Designing a minibinder against a zinc-finger domain

How does a helical protein grip a surface that mixes aliphatic side chains, lysines and glycine-containing turns? Nonpolar groups favor burial, while backbone and charged groups need polar partners to replace the water they lose. This is the problem posed by our target, a transcription factor zinc-finger domain-containing protein from Rhodospirillales.

Target sequence: MSNELSIKRGTKTDPADVGSIDKSKLGILLAKPPQTETEGQAAYSGYTQCPWCGHVGWTVGLDTNYYVDIVCGSCGGYFRA

The starting minibinder, of 78 residues: SRRRRRFLERVKRNLRREYRRALRSGELEEFLERLRRMFEREGMARNFNAFEAPFLAFPSEEALEIAEQMAEDMIANQ

Co-folded model of the target and the binder:
Amino acid sequence: MSNELSIKRGTKTDPADVGSIDKSKLGILLAKPPQTETEGQAAYSGYTQCPWCGHVGWTVGLDTNYYVDIVCGSCGGYFRA
Amino acid sequence: SRRRRRFLERVKRNLRREYRRALRSGELEEFLERLRRMFEREGMARNFNAFEAPFLAFPSEEALEIAEQMAEDMIANQ
Repeated sequence: MSNELSIKRGTKTDPADVGSIDKSKLGILLAKPPQTETEGQAAYSGYTQCPWCGHVGWTVGLDTNYYVDIVCGSCGGYFRA
Repeated sequence: SRRRRRFLERVKRNLRREYRRALRSGELEEFLERLRRMFEREGMARNFNAFEAPFLAFPSEEALEIAEQMAEDMIANQ
């Protein structure tokens, strides 16, 4: 069973802080449901909500212990969850 | 817009080959910067924020799968 039981609401990333994001560890909030199951691999996955556009969707690249920087696949905004 | 659709179709058609070439030559940063400038020229800078992420955060084949789907989604929305 996936982690779809709860939705983590994101916190907007201040535009001034975008340049310090480590993009090699960036989570991705998908614009559409994944077409394959491979996107549910080792990293923690679950639902988040983009604080910019309100999109709720499956998010890959999360971490159980730390907030992660995320880019919204729907609007391109950066946030943390 | 028809201009943006044609642009995105060109990106999608060449994406796999150009990304693999950039990986082999160690020029991923240059590849992504060229793409960023192209997206910015089309008024799609925010779309590029999401588009580049798979290439930076995922293994090469998984990154391609995600990016190709993103390109198709963007094309469908034109």

None of these binders has been made or assayed, so all structures and binding effects are computed.

In the starting model, the binder's third helix lies against target K23, I28, G76 and Y78. The following loop meets target I28 and V60, and the fourth helix reaches target K32 and Q35. Each step makes one or two substitutions in the incumbent, the best design so far, and is judged against it.

Step 1. Should L28→K be made, recognition of the target is predicted to improve. Binder position 28 lies in helix 2, and neither leucine nor lysine keeps any lasting contact with the target, so the interface offers no explanation. A charged side chain may simply suit this part of the binder better than a greasy one. The variant becomes the incumbent.

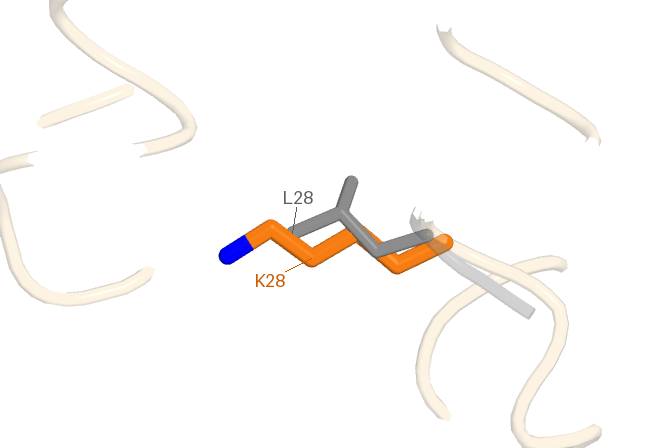
Binder L28→K, with the old side chain gray and the new one orange; target residues, blue in close-ups, are too distant to appear here. Dashes in these pictures mark polar contacts in a single prediction; a bond that most other predictions lack is treated as absent in the text.

Step 2. For the R4→H variant, predicted binding deteriorates. This helix 1 position has no stable partner on the target before or after. Histidine is mostly neutral and a poorer helix former than arginine, so an indirect effect through charge or folding is plausible. R4 stays.

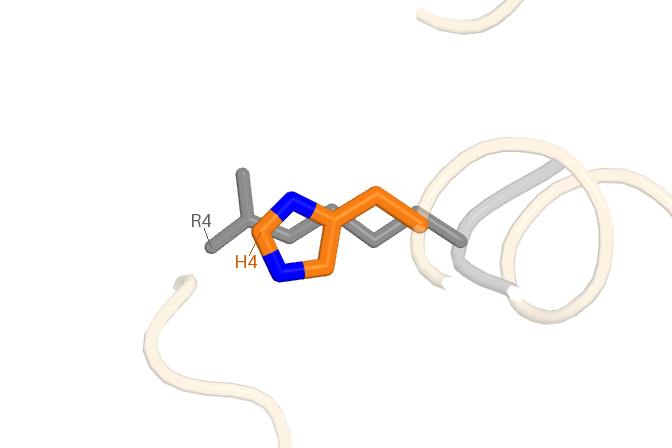
Binder R4→H, with no target residue near enough to show.

Step 3. The pair N49→Y + A76→W comes next, and computed binding worsens greatly. In helix 3, binder N49 hydrogen-bonds to the backbone of target G76 and rests against G76 and Y78, while binder A76, in helix 4, only grazes target K32. With both aromatics present, the binder can no longer be placed reliably. Added bulk may be responsible, but the blame cannot be divided between the two. Neither is kept.

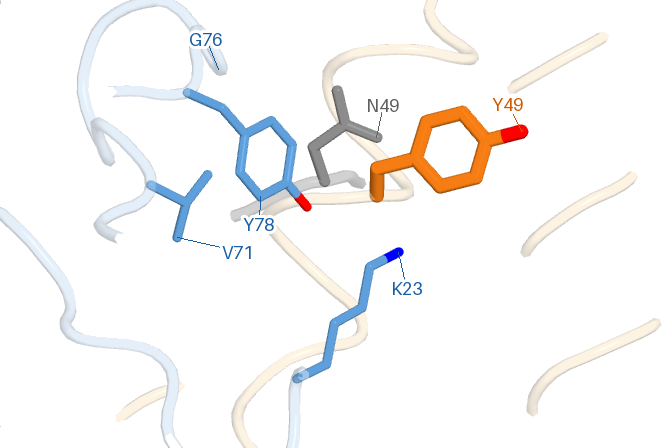
Binder N49→Y beside target K23, V71, G76 and Y78.

Step 4. As I read the prediction, F58→V is a loss for binding. From the loop between helices 3 and 4, the phenylalanine ring lies against target I28 and V60. Valine makes no sustained contact there. It is hydrophobic too, but apparently too short to reach this nonpolar patch, and the incumbent retains F58.

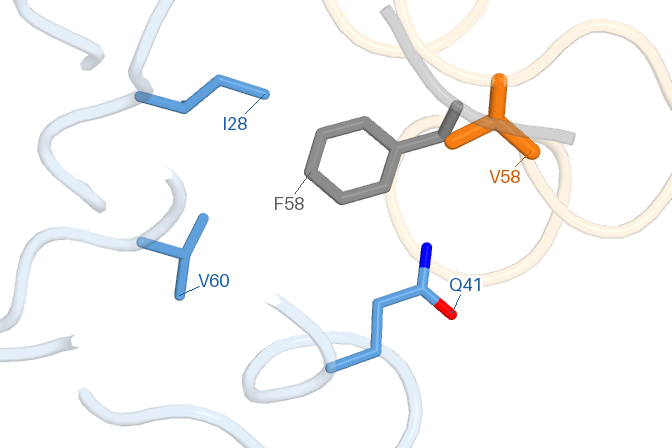
Binder F58→V with target I28, Q41 and V60.

Step 5. If P54→A + Q69→M is introduced, the predicted verdict for binding is improvement. In helix 3, proline sits against target I28, which alanine only brushes. In helix 4, glutamine's contact with target Q35 gives way to light methionine contacts with target L30 and K32. The whole binder shifts: its N47 gains a hydrogen bond to the backbone of target S74, its R46 trades a bond to the backbone of target C75 for packing against G76 and G77, and its D73 stops leaning on target K32. Removing proline may relax the helix, and methionine may suit the nonpolar surroundings, but this step cannot separate the two. Both are carried forward.

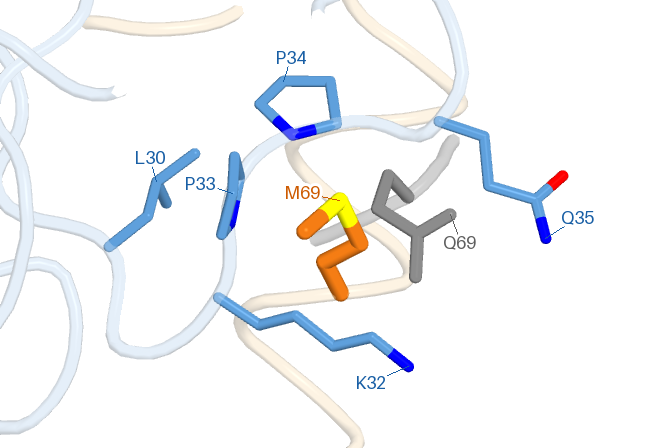
Binder Q69→M with target L30, K32, P33, P34 and Q35.

Step 6. Should A50→W be made, recognition is expected to deteriorate sharply. Binder A50, in helix 3, fits against target G73, and the tryptophan variant yields no trustworthy bound arrangement. A methyl group touching a glycine implies that the two backbones are close, probably too close to admit an indole ring. Alanine stays.

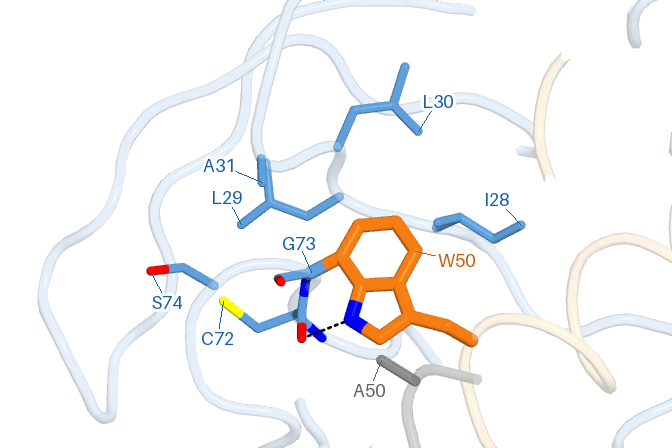
Binder A50→W amid target I28 to A31 and C72 to S74.

Step 7. For the N49→Q + L56→Q variant, modelled binding deteriorates greatly. Binder Q49 keeps the hydrogen bond to target G76 and the contact with Y78, but no longer packs against G76. Farther along helix 3, L56 lies against target K23, which Q56 scarcely reaches. Among other rearrangements, binder A50, A53 and F58 lose contact with target G73, I28 and V60 respectively, and new contacts elsewhere evidently do not compensate. Either substitution could be at fault, and both are dropped.

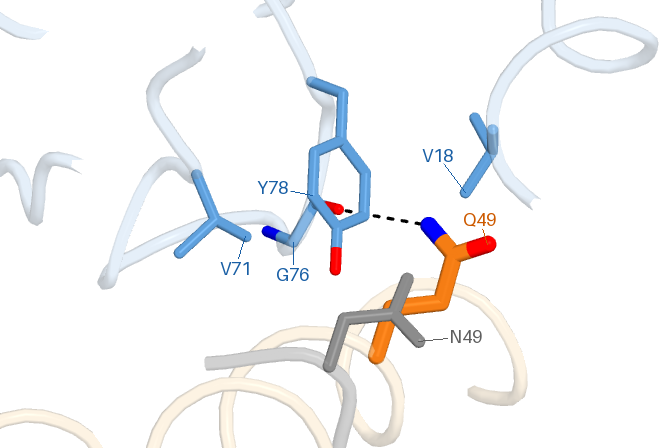
Binder N49→Q with target V18, V71, G76 and Y78.

Step 8. The substitution at issue here is P59→M, and predicted binding worsens. The binder's loop proline lightly touches target L62, whereas methionine finds no regular partner. Binder E65 gains a hydrogen bond to target T36, but binder F58 loses contact with target G61. Proline's rigidity may help to position the aromatic ring next to it. P59 remains.

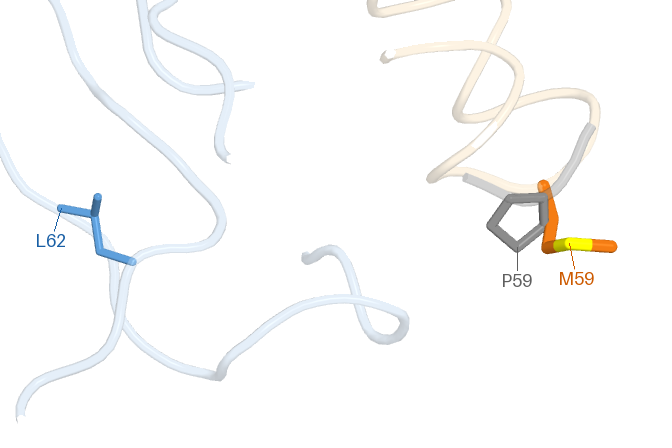
Binder P59→M near target L62.

Step 9. The way I see the prediction, M69→Q is a large loss for binding. Glutamine still grazes target K32 but gives up L30, and binder A50, F58 and M74 lose their contacts with target G73, G61 and S74. This reversal undoes half of step 5, so it isolates the value of methionine when A54 is present. Even a light nonpolar contact may help to seat the whole binder. M69 is retained.

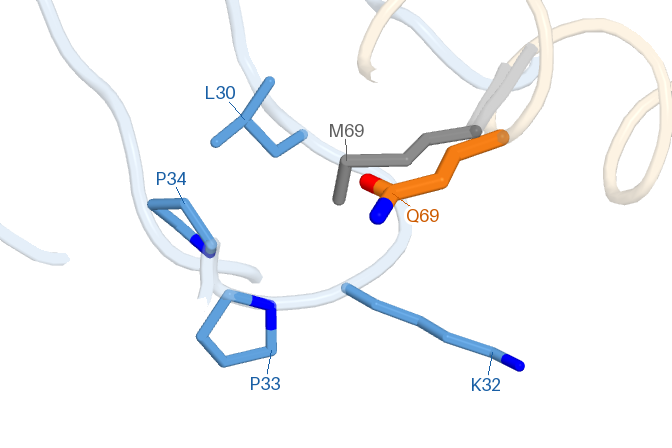
Binder M69→Q with target L30, K32, P33 and P34.

Step 10. If M69→L is introduced, the computed verdict is essentially no change. Leucine settles against target P34 in place of methionine's glancing contacts with L30 and K32. Set beside the glutamine result, this suggests that nonpolar character at about this size matters more than the exact partner. The incumbent is unchanged.

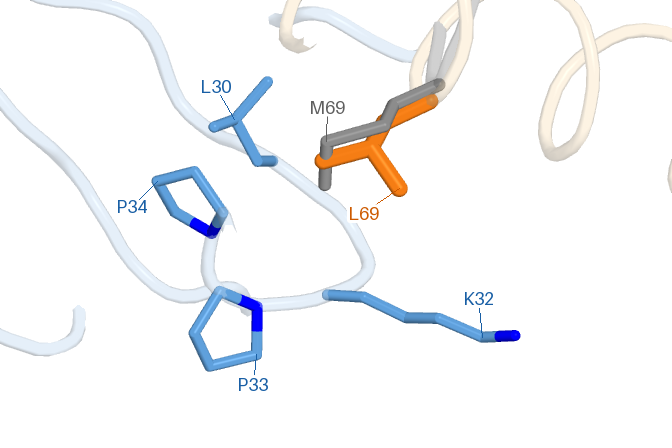
Binder M69→L with target L30, K32, P33 and P34.

Step 11. Should N49→Q be made alone, recognition is predicted to deteriorate. Again the hydrogen bond to target G76 and the contact with Y78 survive, while the packing against G76 goes. Helix 4 gains contacts with target I28 and L30, but binder A50 leaves target G73 and binder D73 loses its hydrogen bond to target S74. The extra methylene probably holds the binder away from this turn. The loss is smaller than in step 7, which suggests that L56→Q does harm of its own there. N49 stays.

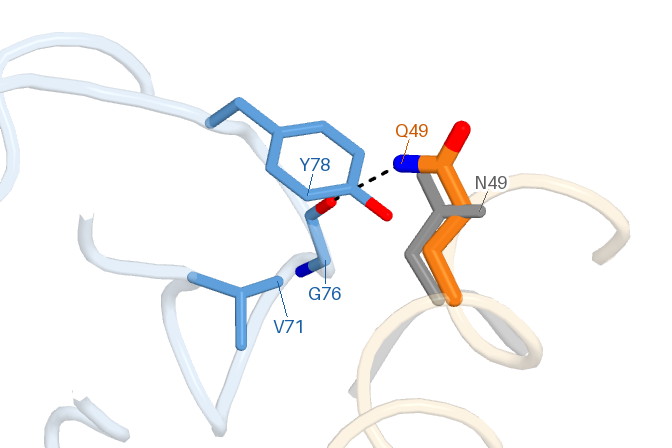
Binder N49→Q with target V71, G76 and Y78.

Step 12. For the M69→W variant, predicted binding deteriorates severely. Tryptophan moves the contact from target L30 and K32 to P34 and Q35, and binder E72 gains a salt bridge with target K32. However, binder N49, F58 and M74 lose packing against target G76, G61 and S74. The large ring seems to win local contact at the expense of the wider fit, and it is not adopted.

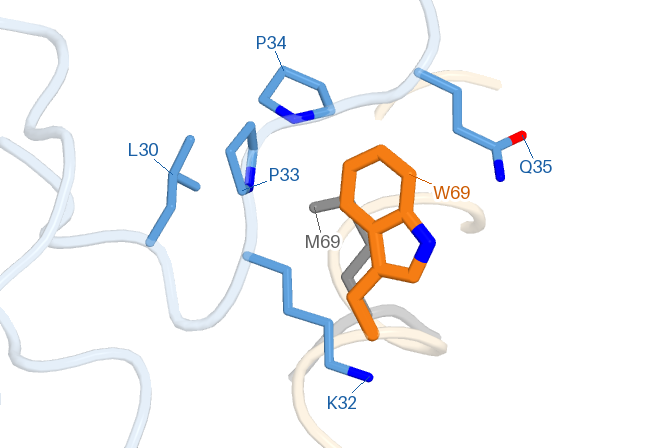
Binder M69→W with target L30, K32, P33, P34 and Q35.

Step 13. It is E62→L that we consider now, and computed binding improves. The binder's glutamate, in helix 4, has no persistent contact, whereas leucine nestles against target P34 and T38. Binder E65 now meets target Q35 and hydrogen-bonds to the backbone of T36, and binder A57 reaches target S24, although binder N77 loses its bond to target S74. The proline ring and threonine methyl plausibly offer leucine a nonpolar ledge that a carboxylate cannot use. The substitution joins the incumbent.

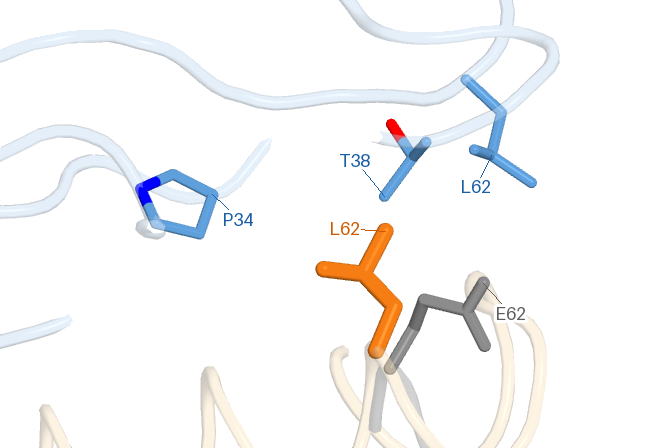
Binder E62→L with target P34, T38 and the target's own L62.

Step 14. To my eye, R4→K is a non-event for predicted binding. Neither residue engages the target, and the return of the hydrogen bond from binder N77 to target S74 brings no clear benefit. That lysine is tolerated where histidine is not fits a preference for positive charge, though the contacts cannot establish this. The incumbent keeps R4.

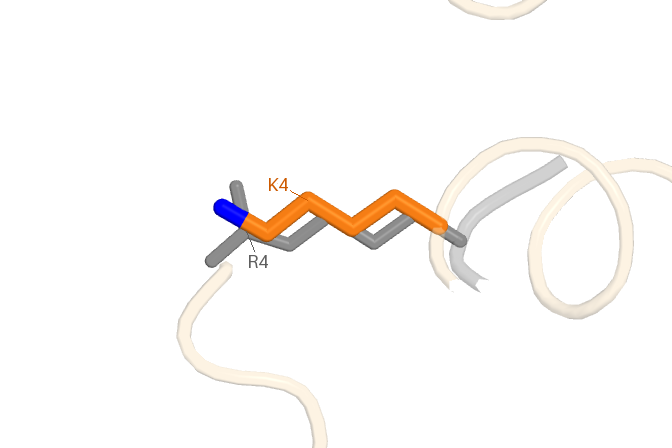
Binder R4→K, with no target residue within drawing range.

Step 15. If F58→Y is introduced, the expected verdict for binding is improvement. Tyrosine preserves the ring's contacts with target I28 and V60, exchanges G61 and L62 for Q41, and adds a hydrogen bond to the backbone of target L26. Elsewhere, binder M69 and D73 gain packing against target L30 and A31, and binder N77 bonds to target S74. The site appears to reward a ring that spans the nonpolar patch and delivers a hydroxyl to the backbone at its edge. Y58 is carried forward.

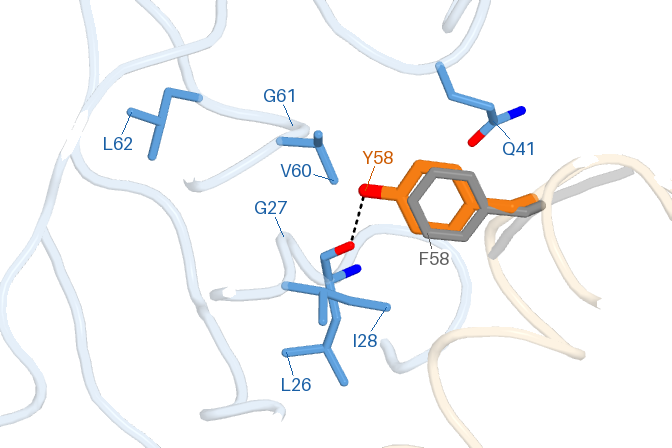
Binder F58→Y with target L26, G27, I28, Q41, V60, G61 and L62.

Step 16. Should M69→W be made in this newer incumbent, modelled recognition deteriorates drastically. Methionine by now sits against target L30, K32 and P34 together, and with tryptophan no dependable placement of the binder emerges. As in step 12, the rigid ring is probably too large for the space. Methionine stays.

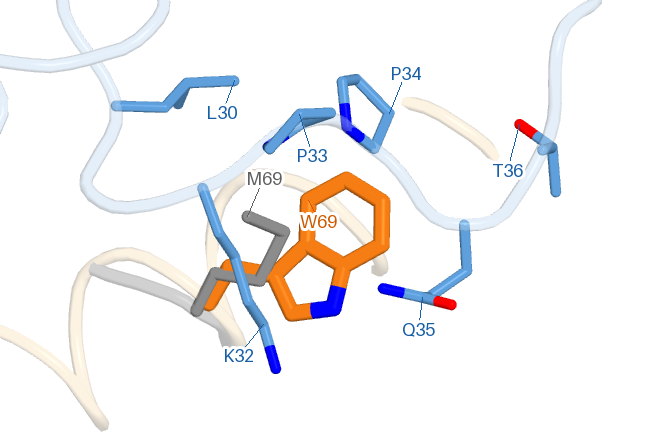
Binder M69→W with target L30 and K32 to T36.

Step 17. For the N49→H variant, binding is predicted to deteriorate steeply. Histidine touches target Y78 and hydrogen-bonds to it, but forfeits both the backbone bond and the packing that asparagine makes at target G76. Binder A50 gains a contact with target V71, without rescuing the variant. Hydrogen bonds are apparently not interchangeable here, and N49 is kept.

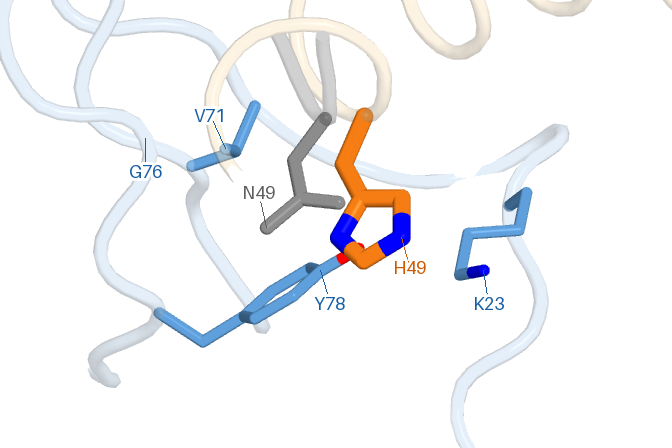
Binder N49→H with target K23, V71, G76 and Y78.

Step 18. The pair under examination is R4→K + N47→Q, and predicted binding holds about level. Position 4 again has no stable target contact. In helix 3, glutamine replaces asparagine's hydrogen bond to the backbone of target S74 with faint contacts to S74, C75 and G76, while binder A50 picks up target V71. That bond therefore seems dispensable, at least in this combination. Neither substitution is taken up.

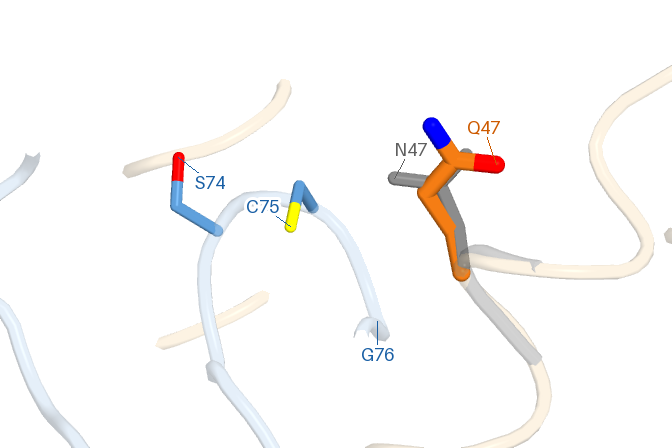
Binder N47→Q with target S74, C75 and G76.

The best design overall is the incumbent from step 15, carrying L28→K + P54→A + F58→Y + E62→L + Q69→M. Its predicted binding is far better than that of the starting design, and its interface is modelled with confidence.

Final sequence: SRRRRRFLERVKRNLRREYRRALRSGEKEEFLERLRRMFEREGMARNFNAFEAAFLAYPSELALEIAEMMAEDMIANQ

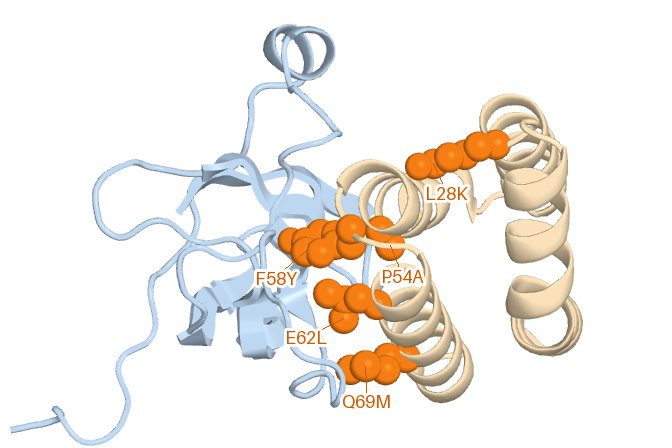
The final complex, with the target pale blue, the binder pale orange and the side chains that differ from the start as orange spheres.

What, then, does this target want? Along binder helix 3, the predictions favor compact residues facing the target's turn from G73 to G76. Asparagine at 49 combines a backbone hydrogen bond with close packing, which neither glutamine nor histidine reproduces, and alanine at 50 fits against target G73. Binder E52 and L56 offer target K23 a salt bridge and a nonpolar surface, although neither is examined alone.

In the binder's loop, the predictions favor an aromatic at 58, preferably tyrosine, to cover target I28 and V60 and bond to the L26 backbone, with proline beside it at 59. On helix 4 they favor medium-sized nonpolar side chains: leucine at 62 against target P34 and T38, and methionine or leucine at 69 near target L30 and P34. Away from the interface they prefer basic residues at binder positions 4 and 28, for reasons the contacts do not reveal.

The choices to avoid, by the same predictions, are tryptophan at 50 or 69, glutamine at 69, a short side chain such as valine at 58, and larger replacements for asparagine at 49. The modelled target favors side chains matched in size to its nonpolar patches, with polar groups placed to meet its backbone.